# Editing a minibinder against an HxlR family regulator

The target is an HxlR family transcriptional regulator from Eubacteriales.

Target sequence: MIHIEQETYDCPVEALANLLGKKWIATIICTIKNEKKRFGELEKELDGCTRKMLTQQLDLLMKQEIVLNQKEVNGNSIESHYYLSEKGLTLLPLVEEMIAWGSNNLKCDKSGRY

Starting binder sequence: SIVEFVAGLLRSMRRQIAEHKREQLEKLEREAERVRAAGRGDAARQLRAIERDLRETRERFRRAFELFDRDSRVALRMAEEAAAQ

Backbone model:
Amino acid sequence: MIHIEQETYDCPVEALANLLGKKWIATIICTIKNEKKRFGELEKELDGCTRKMLTQQLDLLMKQEIVLNQKEVNGNSIESHYYLSEKGLTLLPLVEEMIAWGSNNLKCDKSGRY
Amino acid sequence: SIVEFVAGLLRSMRRQIAEHKREQLEKLEREAERVRAAGRGDAARQLRAIERDLRETRERFRRAFELFDRDSRVALRMAEEAAAQ
Repeated sequence: MIHIEQETYDCPVEALANLLGKKWIATIICTIKNEKKRFGELEKELDGCTRKMLTQQLDLLMKQEIVLNQKEVNGNSIESHYYLSEKGLTLLPLVEEMIAWGSNNLKCDKSGRY
Repeated sequence: SIVEFVAGLLRSMRRQIAEHKREQLEKLEREAERVRAAGRGDAARQLRAIERDLRETRERFRRAFELFDRDSRVALRMAEEAAAQ
């Protein structure tokens, strides 16, 4: 039975852990890093992440103002790029530390996926 | 102690942010060198775009460091309060 609500957290650590624990969220943050990426580039770099899942997680990250979207005019076309906000850039090292610790200590994932 | 652990973690995180800044700036500088070396007809436009990206990168990280340092002070205060209980 699902009784966990996305908006009900008493502890900031729990709220952050819930966000970062959602599928693909940490991986997306680390894939973008200090760059600007188009949706198709992210899709290619995130093996196994469906287009629907990527859209959903980018929307969540944008609602949290961790990821921003920039439109660039390129001739007659408009290209959309995703990049980390200032907040996202300060979150990135924490995610990197969590990945390092998990990789070195938990070893619970025999496939090597994050 | 918890205070020492939090302080060390924050210092490590700050170093990682600085490393990301350095990596991005170095990437952009290498791109500028490549554009100058190639000597294409639109080189001036490309260089202006890269120089704008350099300025934007420096400003983004400056603001990121300000935000990080402000949040770090809060995190340390919380750690100190927890240790006092």

All structures and binding changes here are computed predictions, not measurements.

## E56D

What does shortening E56 to aspartate, in the binder's second helix, do while the starting design has no reliable placement on the target?

Affinity is expected to stay about the same. The variant cannot be placed reliably either, and the starting design remains the parent, the design on which edits are made.

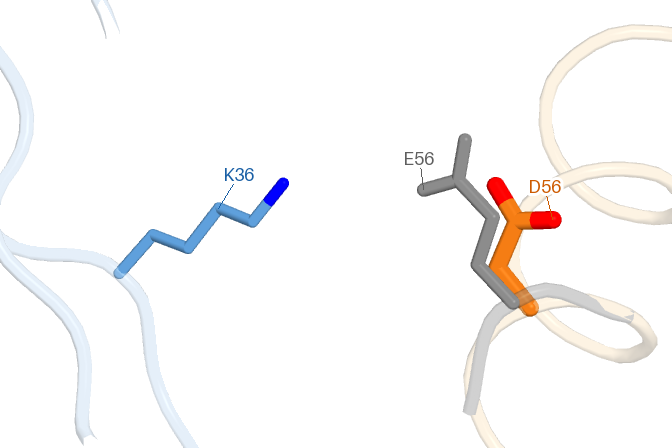
E56D near target K36, with the old side chain in gray, the new one in orange and target residues in blue. Only one of the repeated predictions is pictured each time, with dashes for its possible hydrogen bonds; the text counts only contacts that most of the models share.

## F61V

What if binder F61, a second-helix aromatic with no assigned partners, becomes valine?

The variant is expected to be a weaker binder and is dropped. Valine offers less hydrophobic surface, but there are no trustworthy contacts to explain the result.

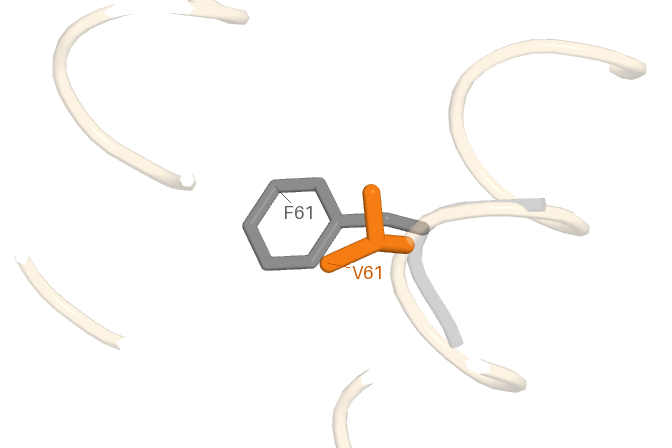
F61V, with the old binder laid onto the new pose and no target residue near enough to draw.

## Q16Y

How does tyrosine fare in place of Q16, in the binder's first helix, whose contacts are likewise unknown?

This edit is expected to reduce affinity, so glutamine stays. The binding mode is still uncertain, leaving the cause open.

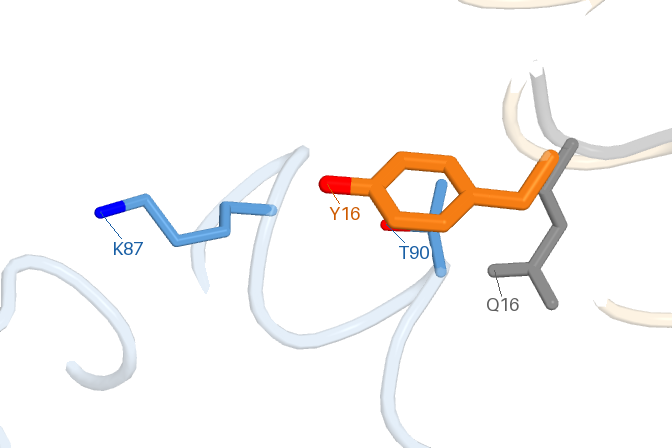
Q16Y near target K87 and T90, with the old binder laid onto the new pose.

## Q16M/R60E

With the parent still unplaced, what comes of making binder Q16 nonpolar and reversing the charge of second-helix R60?

Together the edits are expected to reduce affinity, and neither is kept. No dependable structure emerges, and their effects cannot be separated.

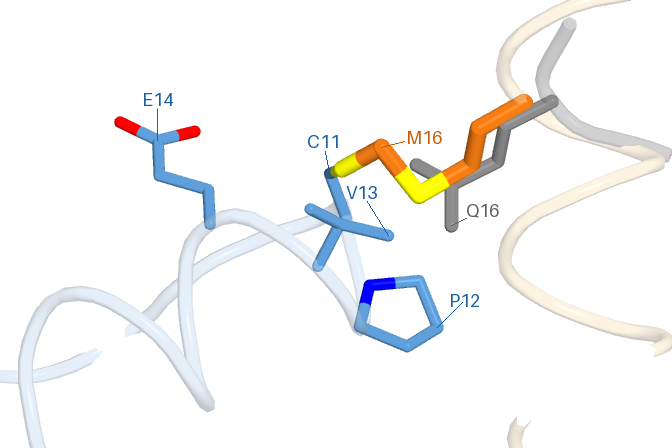
Q16M near target C11, P12, V13 and E14, with the old binder laid onto the new pose.

## L67A

Does it matter if binder L67, another second-helix residue without known partners, is trimmed to alanine?

A weaker binder is expected, so leucine stays. Lost hydrophobic bulk is a possible cause, though neither pose is firm enough to tell.

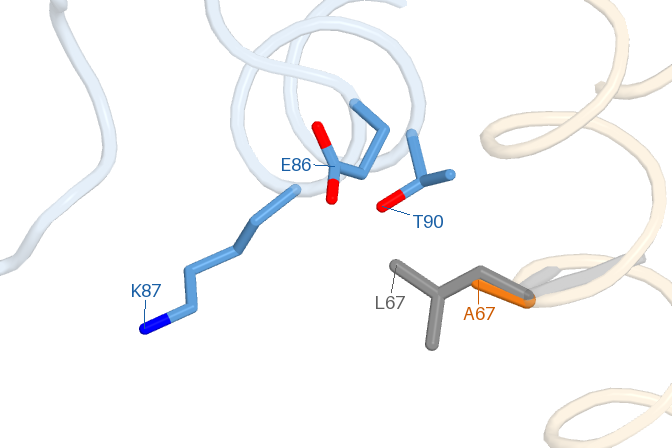
L67A near target E86, K87 and T90.

## S12R/K27R

What happens when S12 and K27, in the first helix of the unplaced parent, both become arginine?

The pair is expected to enhance affinity, and this design becomes the parent. A well-defined interface appears: binder R12 forms a salt bridge with target E97, while binder R27 hydrogen-bonds to target N34 and rests against E35. Long, positive side chains plausibly suit these acidic and polar sites, though this trial alone cannot divide the credit.

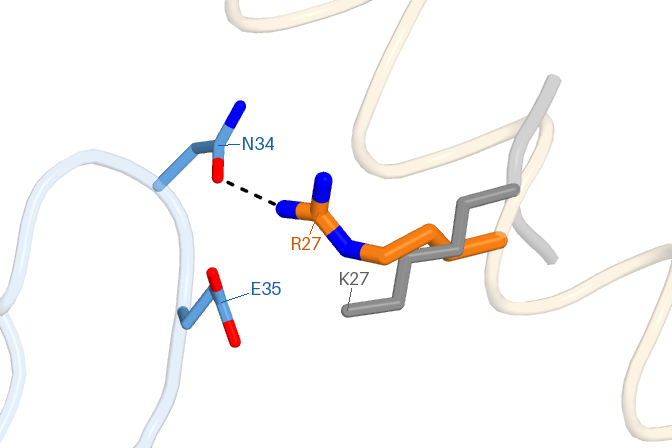
K27R beside target N34 and E35.

## D53E/A64Q

On the binder's second helix, D53 forms a salt bridge with target K36 near the like-charged E72, and A64 sits against target E86 and L89. What if both grow longer?

The variant is expected to be a much weaker binder and is discarded. It loses its defined placement. Glutamine may crowd a spot sized for alanine, or glutamate may worsen repulsion from target E72; neither edit is tested alone.

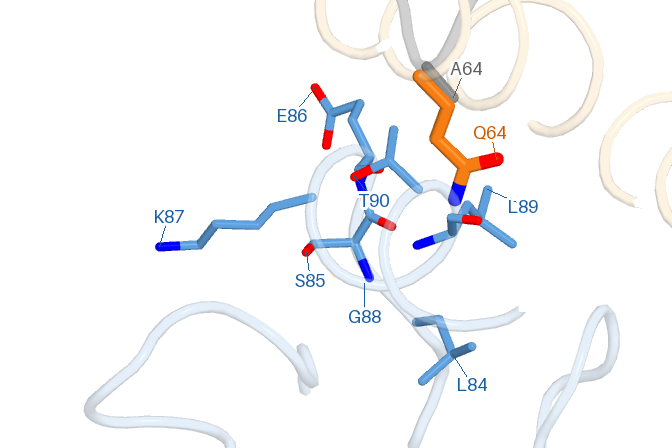
A64Q laid onto the parent's pose, among target residues including E86, L89 and T90.

## Q16Y/I17V

Binder Q16 and I17 both lie against target P93, and Q16 hydrogen-bonds to target E96. How do tyrosine and valine compare?

They are expected to reduce affinity sharply, so the parent stands. The pose becomes uncertain. Tyrosine was already unfavorable in the starting design, but the shorter valine could also loosen the packing.

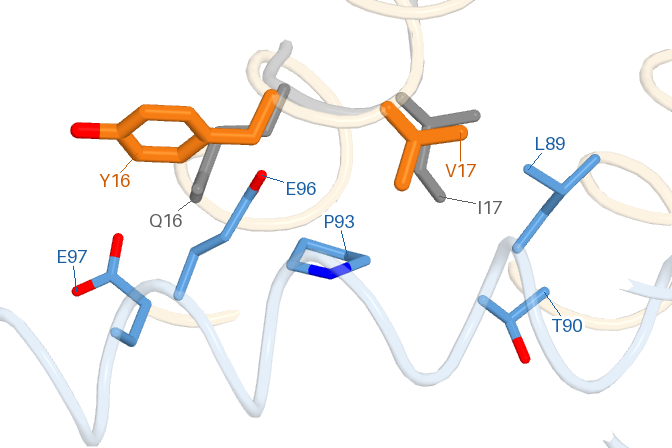
Q16Y/I17V laid onto the parent's pose, near target residues including P93, E96 and E97.

## I17Y

What if only binder I17, which touches target P93, changes to tyrosine?

A much weaker binder is expected, and isoleucine is retained. The variant has no reliable placement, perhaps because the large ring cannot fit against this target helix.

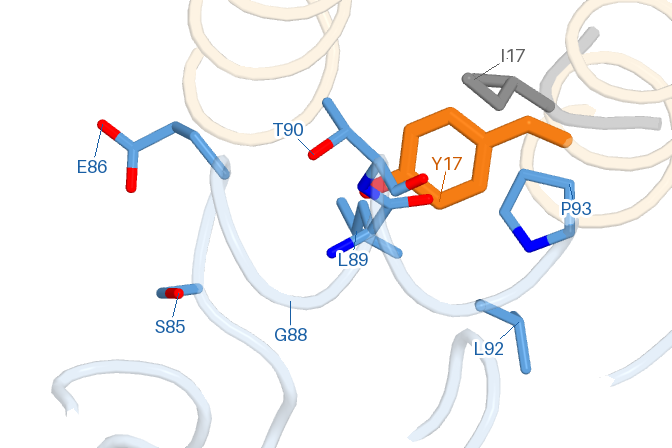
I17Y laid onto the parent's pose, near target residues including L89, L92 and P93.

## R60K

Binder R60 lies along target Y83 and L89 and hydrogen-bonds to the backbone of target L84. What does lysine do in its place?

The swap is expected to reduce affinity and is not kept. The binding mode becomes unclear although the charge is preserved, suggesting that arginine's reach and flat, hydrogen-bonding tip matter.

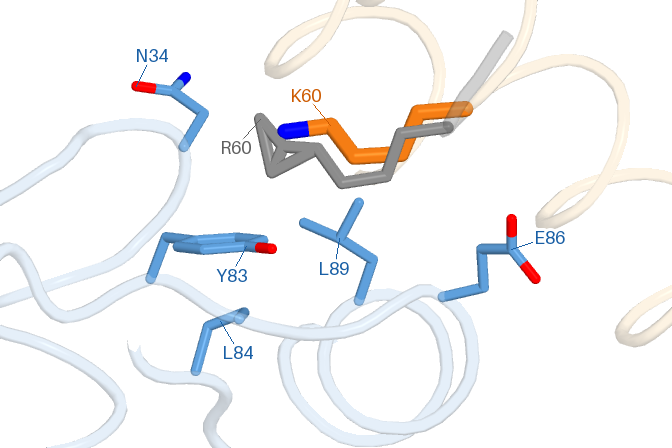
R60K among target residues including Y83, L84 and L89.

## R27E

Binder R27 hydrogen-bonds to target N34 and leans on E35. What follows from reversing its charge?

The variant is expected to be a weaker binder, so arginine stays. No dependable pose remains; repulsion between the new glutamate and target E35 is a likely contributor.

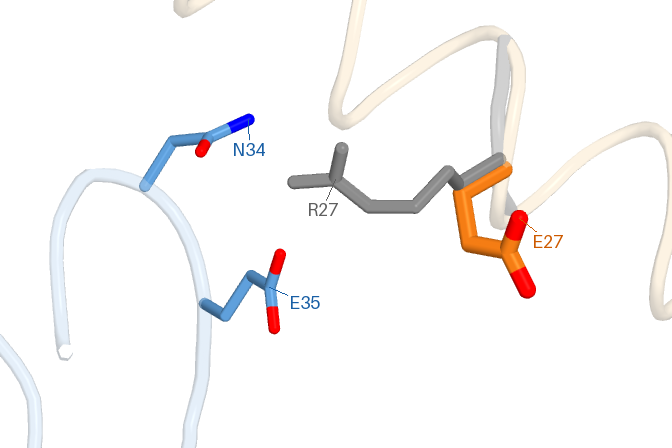
R27E beside target N34 and E35.

## R12S

What happens when binder R12, the salt-bridge partner of target E97, returns to serine?

Reverting is expected to reduce affinity, and R12 is kept. Serine hydrogen-bonds to target E97, binder Q16 shifts its hydrogen bond from target E96 to E97, and binder D53 loses its bridge to target K36. The charge pair at position 12 thus seems to contribute in its own right, while K27R alone suffices for a defined pose.

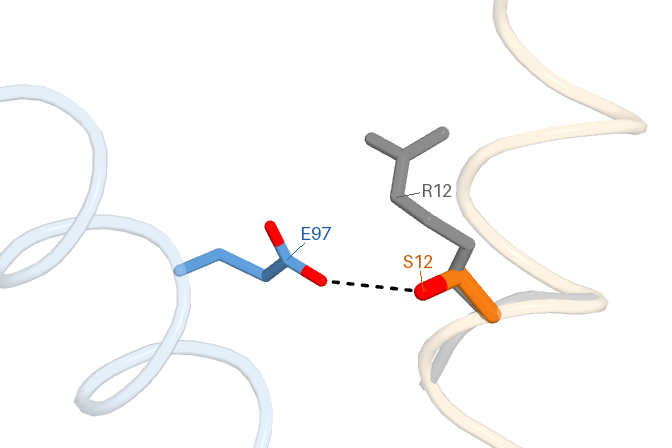
R12S beside target E97.

## Q24A

In the binder's first helix, Q24 touches target N34 and hydrogen-bonds to its backbone. What does cutting it back to alanine do?

The edit is expected to enhance affinity greatly, giving a new parent. A24 still touches target N34 without the backbone bond, and binder E23 gains a hydrogen bond to N34. Binder D53 loses its bridge to target K36. A small side chain may let the helix settle better against the target loop, though the contacts do not fully explain so large a gain.

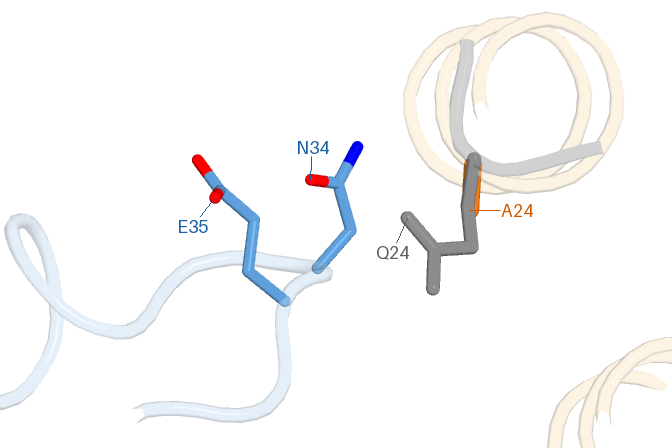
Q24A beside target N34 and E35.

## R12Y

How does tyrosine compare with binder R12, which pairs with target E97?

It is expected to make a weaker binder and is set aside. Y12 rests on target E97 and hydrogen-bonds to it, but binder L9 loses its contact there, and binder Q16 its bond to target E96. Binder H20 gains a hydrogen bond to target N34, and the D53 bridge returns. As with serine, a neutral partner for E97 appears to be worth less than a charged one.

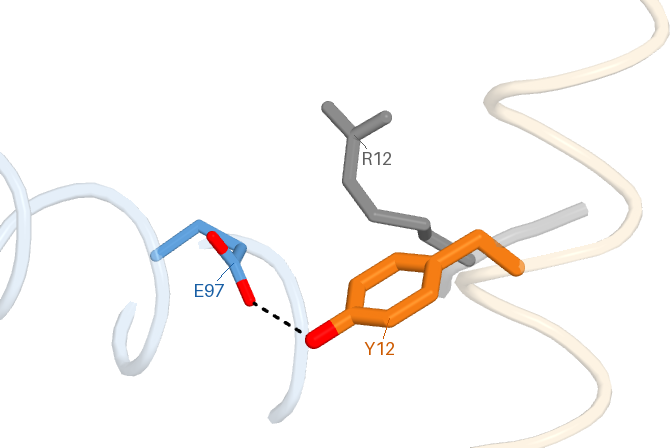
R12Y beside target E97.

## H20V/R60V

Binder H20 nestles against target K33, N34 and L92, bonding to E96 and, through a backbone hydrogen bond, to N34. Binder R60 engages target Y83, L84 and L89. What if both become valine?

A large reduction in affinity is expected, and the parent is unchanged. V20 keeps the packing and backbone bond but loses target E96, while V60 touches only target E86. Binder Q16 switches from target E96 to E97, and binder E23 trades its bond to target N34 for a salt bridge with K33. Valine probably lacks the reach and polar groups needed, though either edit could dominate.

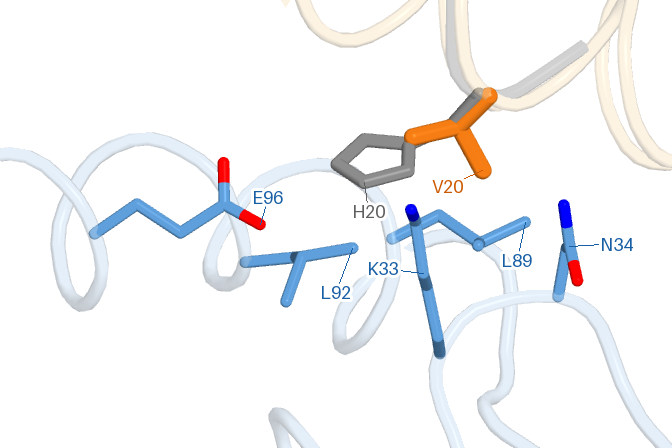
H20V among target K33, N34, L89, L92 and E96.

## Q16R

Binder Q16 touches target P93 and hydrogen-bonds to E96. What does arginine do here?

The variant is expected to be a stronger binder and becomes the parent. R16 lies against target P93 and E96 and forms a salt bridge with E96. Binder H20 adds a hydrogen bond to target N34, and binder D53 regains target K36. Turning a neutral bond into a charge pair while preserving the packing is the likely benefit.

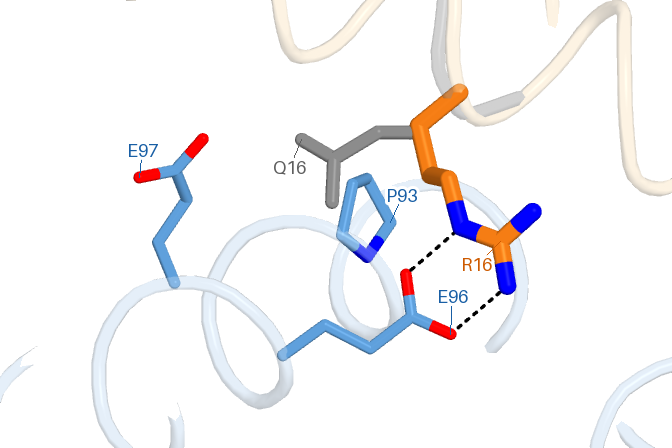
Q16R beside target P93, E96 and E97.

## R16Y

With binder R16 spanning target P93 and E96, how does tyrosine fare in this setting?

It is expected to reduce affinity, so R16 carries forward. Y16 keeps target P93 but turns to E97, touching it and hydrogen-bonding to it. The lost salt bridge probably matters, and tyrosine's earlier showing against glutamine hints that the ring is also a poor fit.

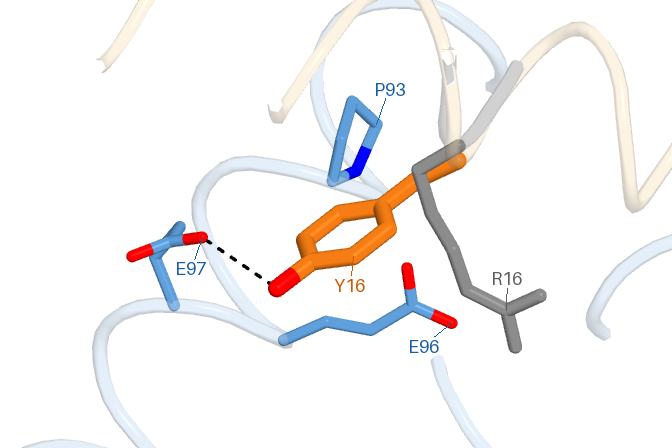
R16Y beside target P93, E96 and E97.

## F68L

Binder F68, on the second helix, rests against target T90. What changes with leucine?

Predicted affinity is essentially unchanged, and the parent keeps F68. Leucine only grazes target T90, suggesting that this contact contributes little.

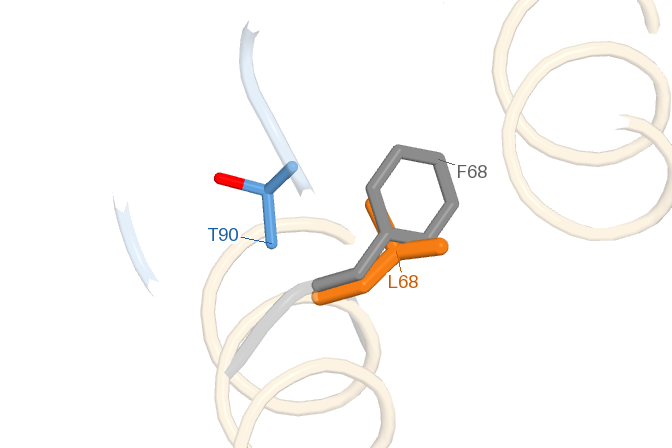
F68L beside target T90.

## E56D in the current parent

Binder E56 now just brushes target K36 and Q70. Does shortening it matter in this context?

The variant is expected to bind about as well as the parent, which is retained. D56 makes no lasting contact with the target, consistent with a peripheral position.

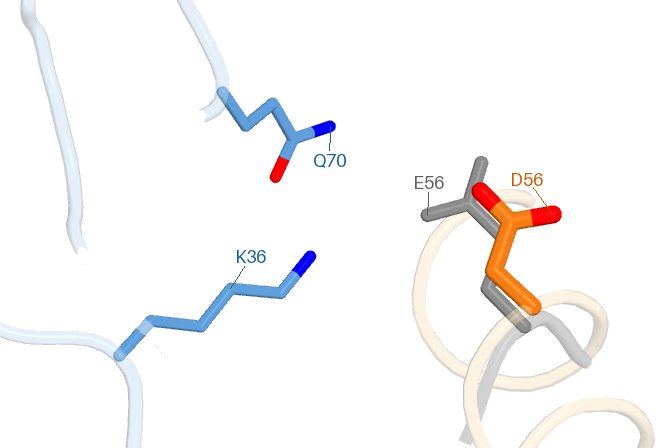
E56D near target K36 and Q70.

## The resulting design

The best design of the series carries S12R/Q16R/Q24A/K27R and is expected to be a much stronger binder than the start, with a confidently predicted interface.

Final sequence: SIVEFVAGLLRRMRRRIAEHKREALERLEREAERVRAAGRGDAARQLRAIERDLRETRERFRRAFELFDRDSRVALRMAEEAAAQ

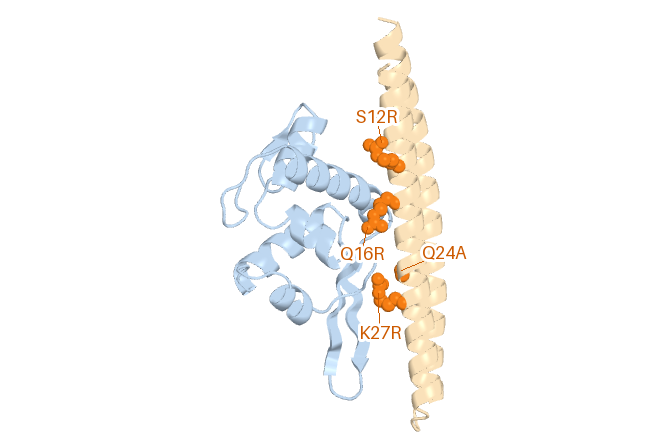
The final complex, with the target in pale blue, the binder in pale orange and side chains that differ from the start as orange spheres.

## What does this target want from a binder?

The predictions favor arginines on the binder's first helix facing the target's acidic residues: R12 with E97, R16 with E96, and R27 at the loop holding N34 and E35. Against that loop they strongly prefer a small alanine to glutamine at binder position 24, even at the cost of a hydrogen bond. Binder I17 suits target P93, and binder H20 links the loop to the target helix, although H20 is never edited alone.

On the second helix, they favor arginine at position 60, reaching target Y83, L89 and the L84 backbone. Hydrophobic F61 and L67 also appear worth keeping: in the final model F61 meets target L89, and L67 meets target K87 and T90. A small residue at binder position 64 may help, though the evidence comes from a paired edit. Positions 56 and 68 tolerate the conservative edits tried.

The predictions disfavor tyrosine at binder positions 12, 16 and 17, serine at 12, a negative charge at 27, and shorter side chains at 60, even lysine.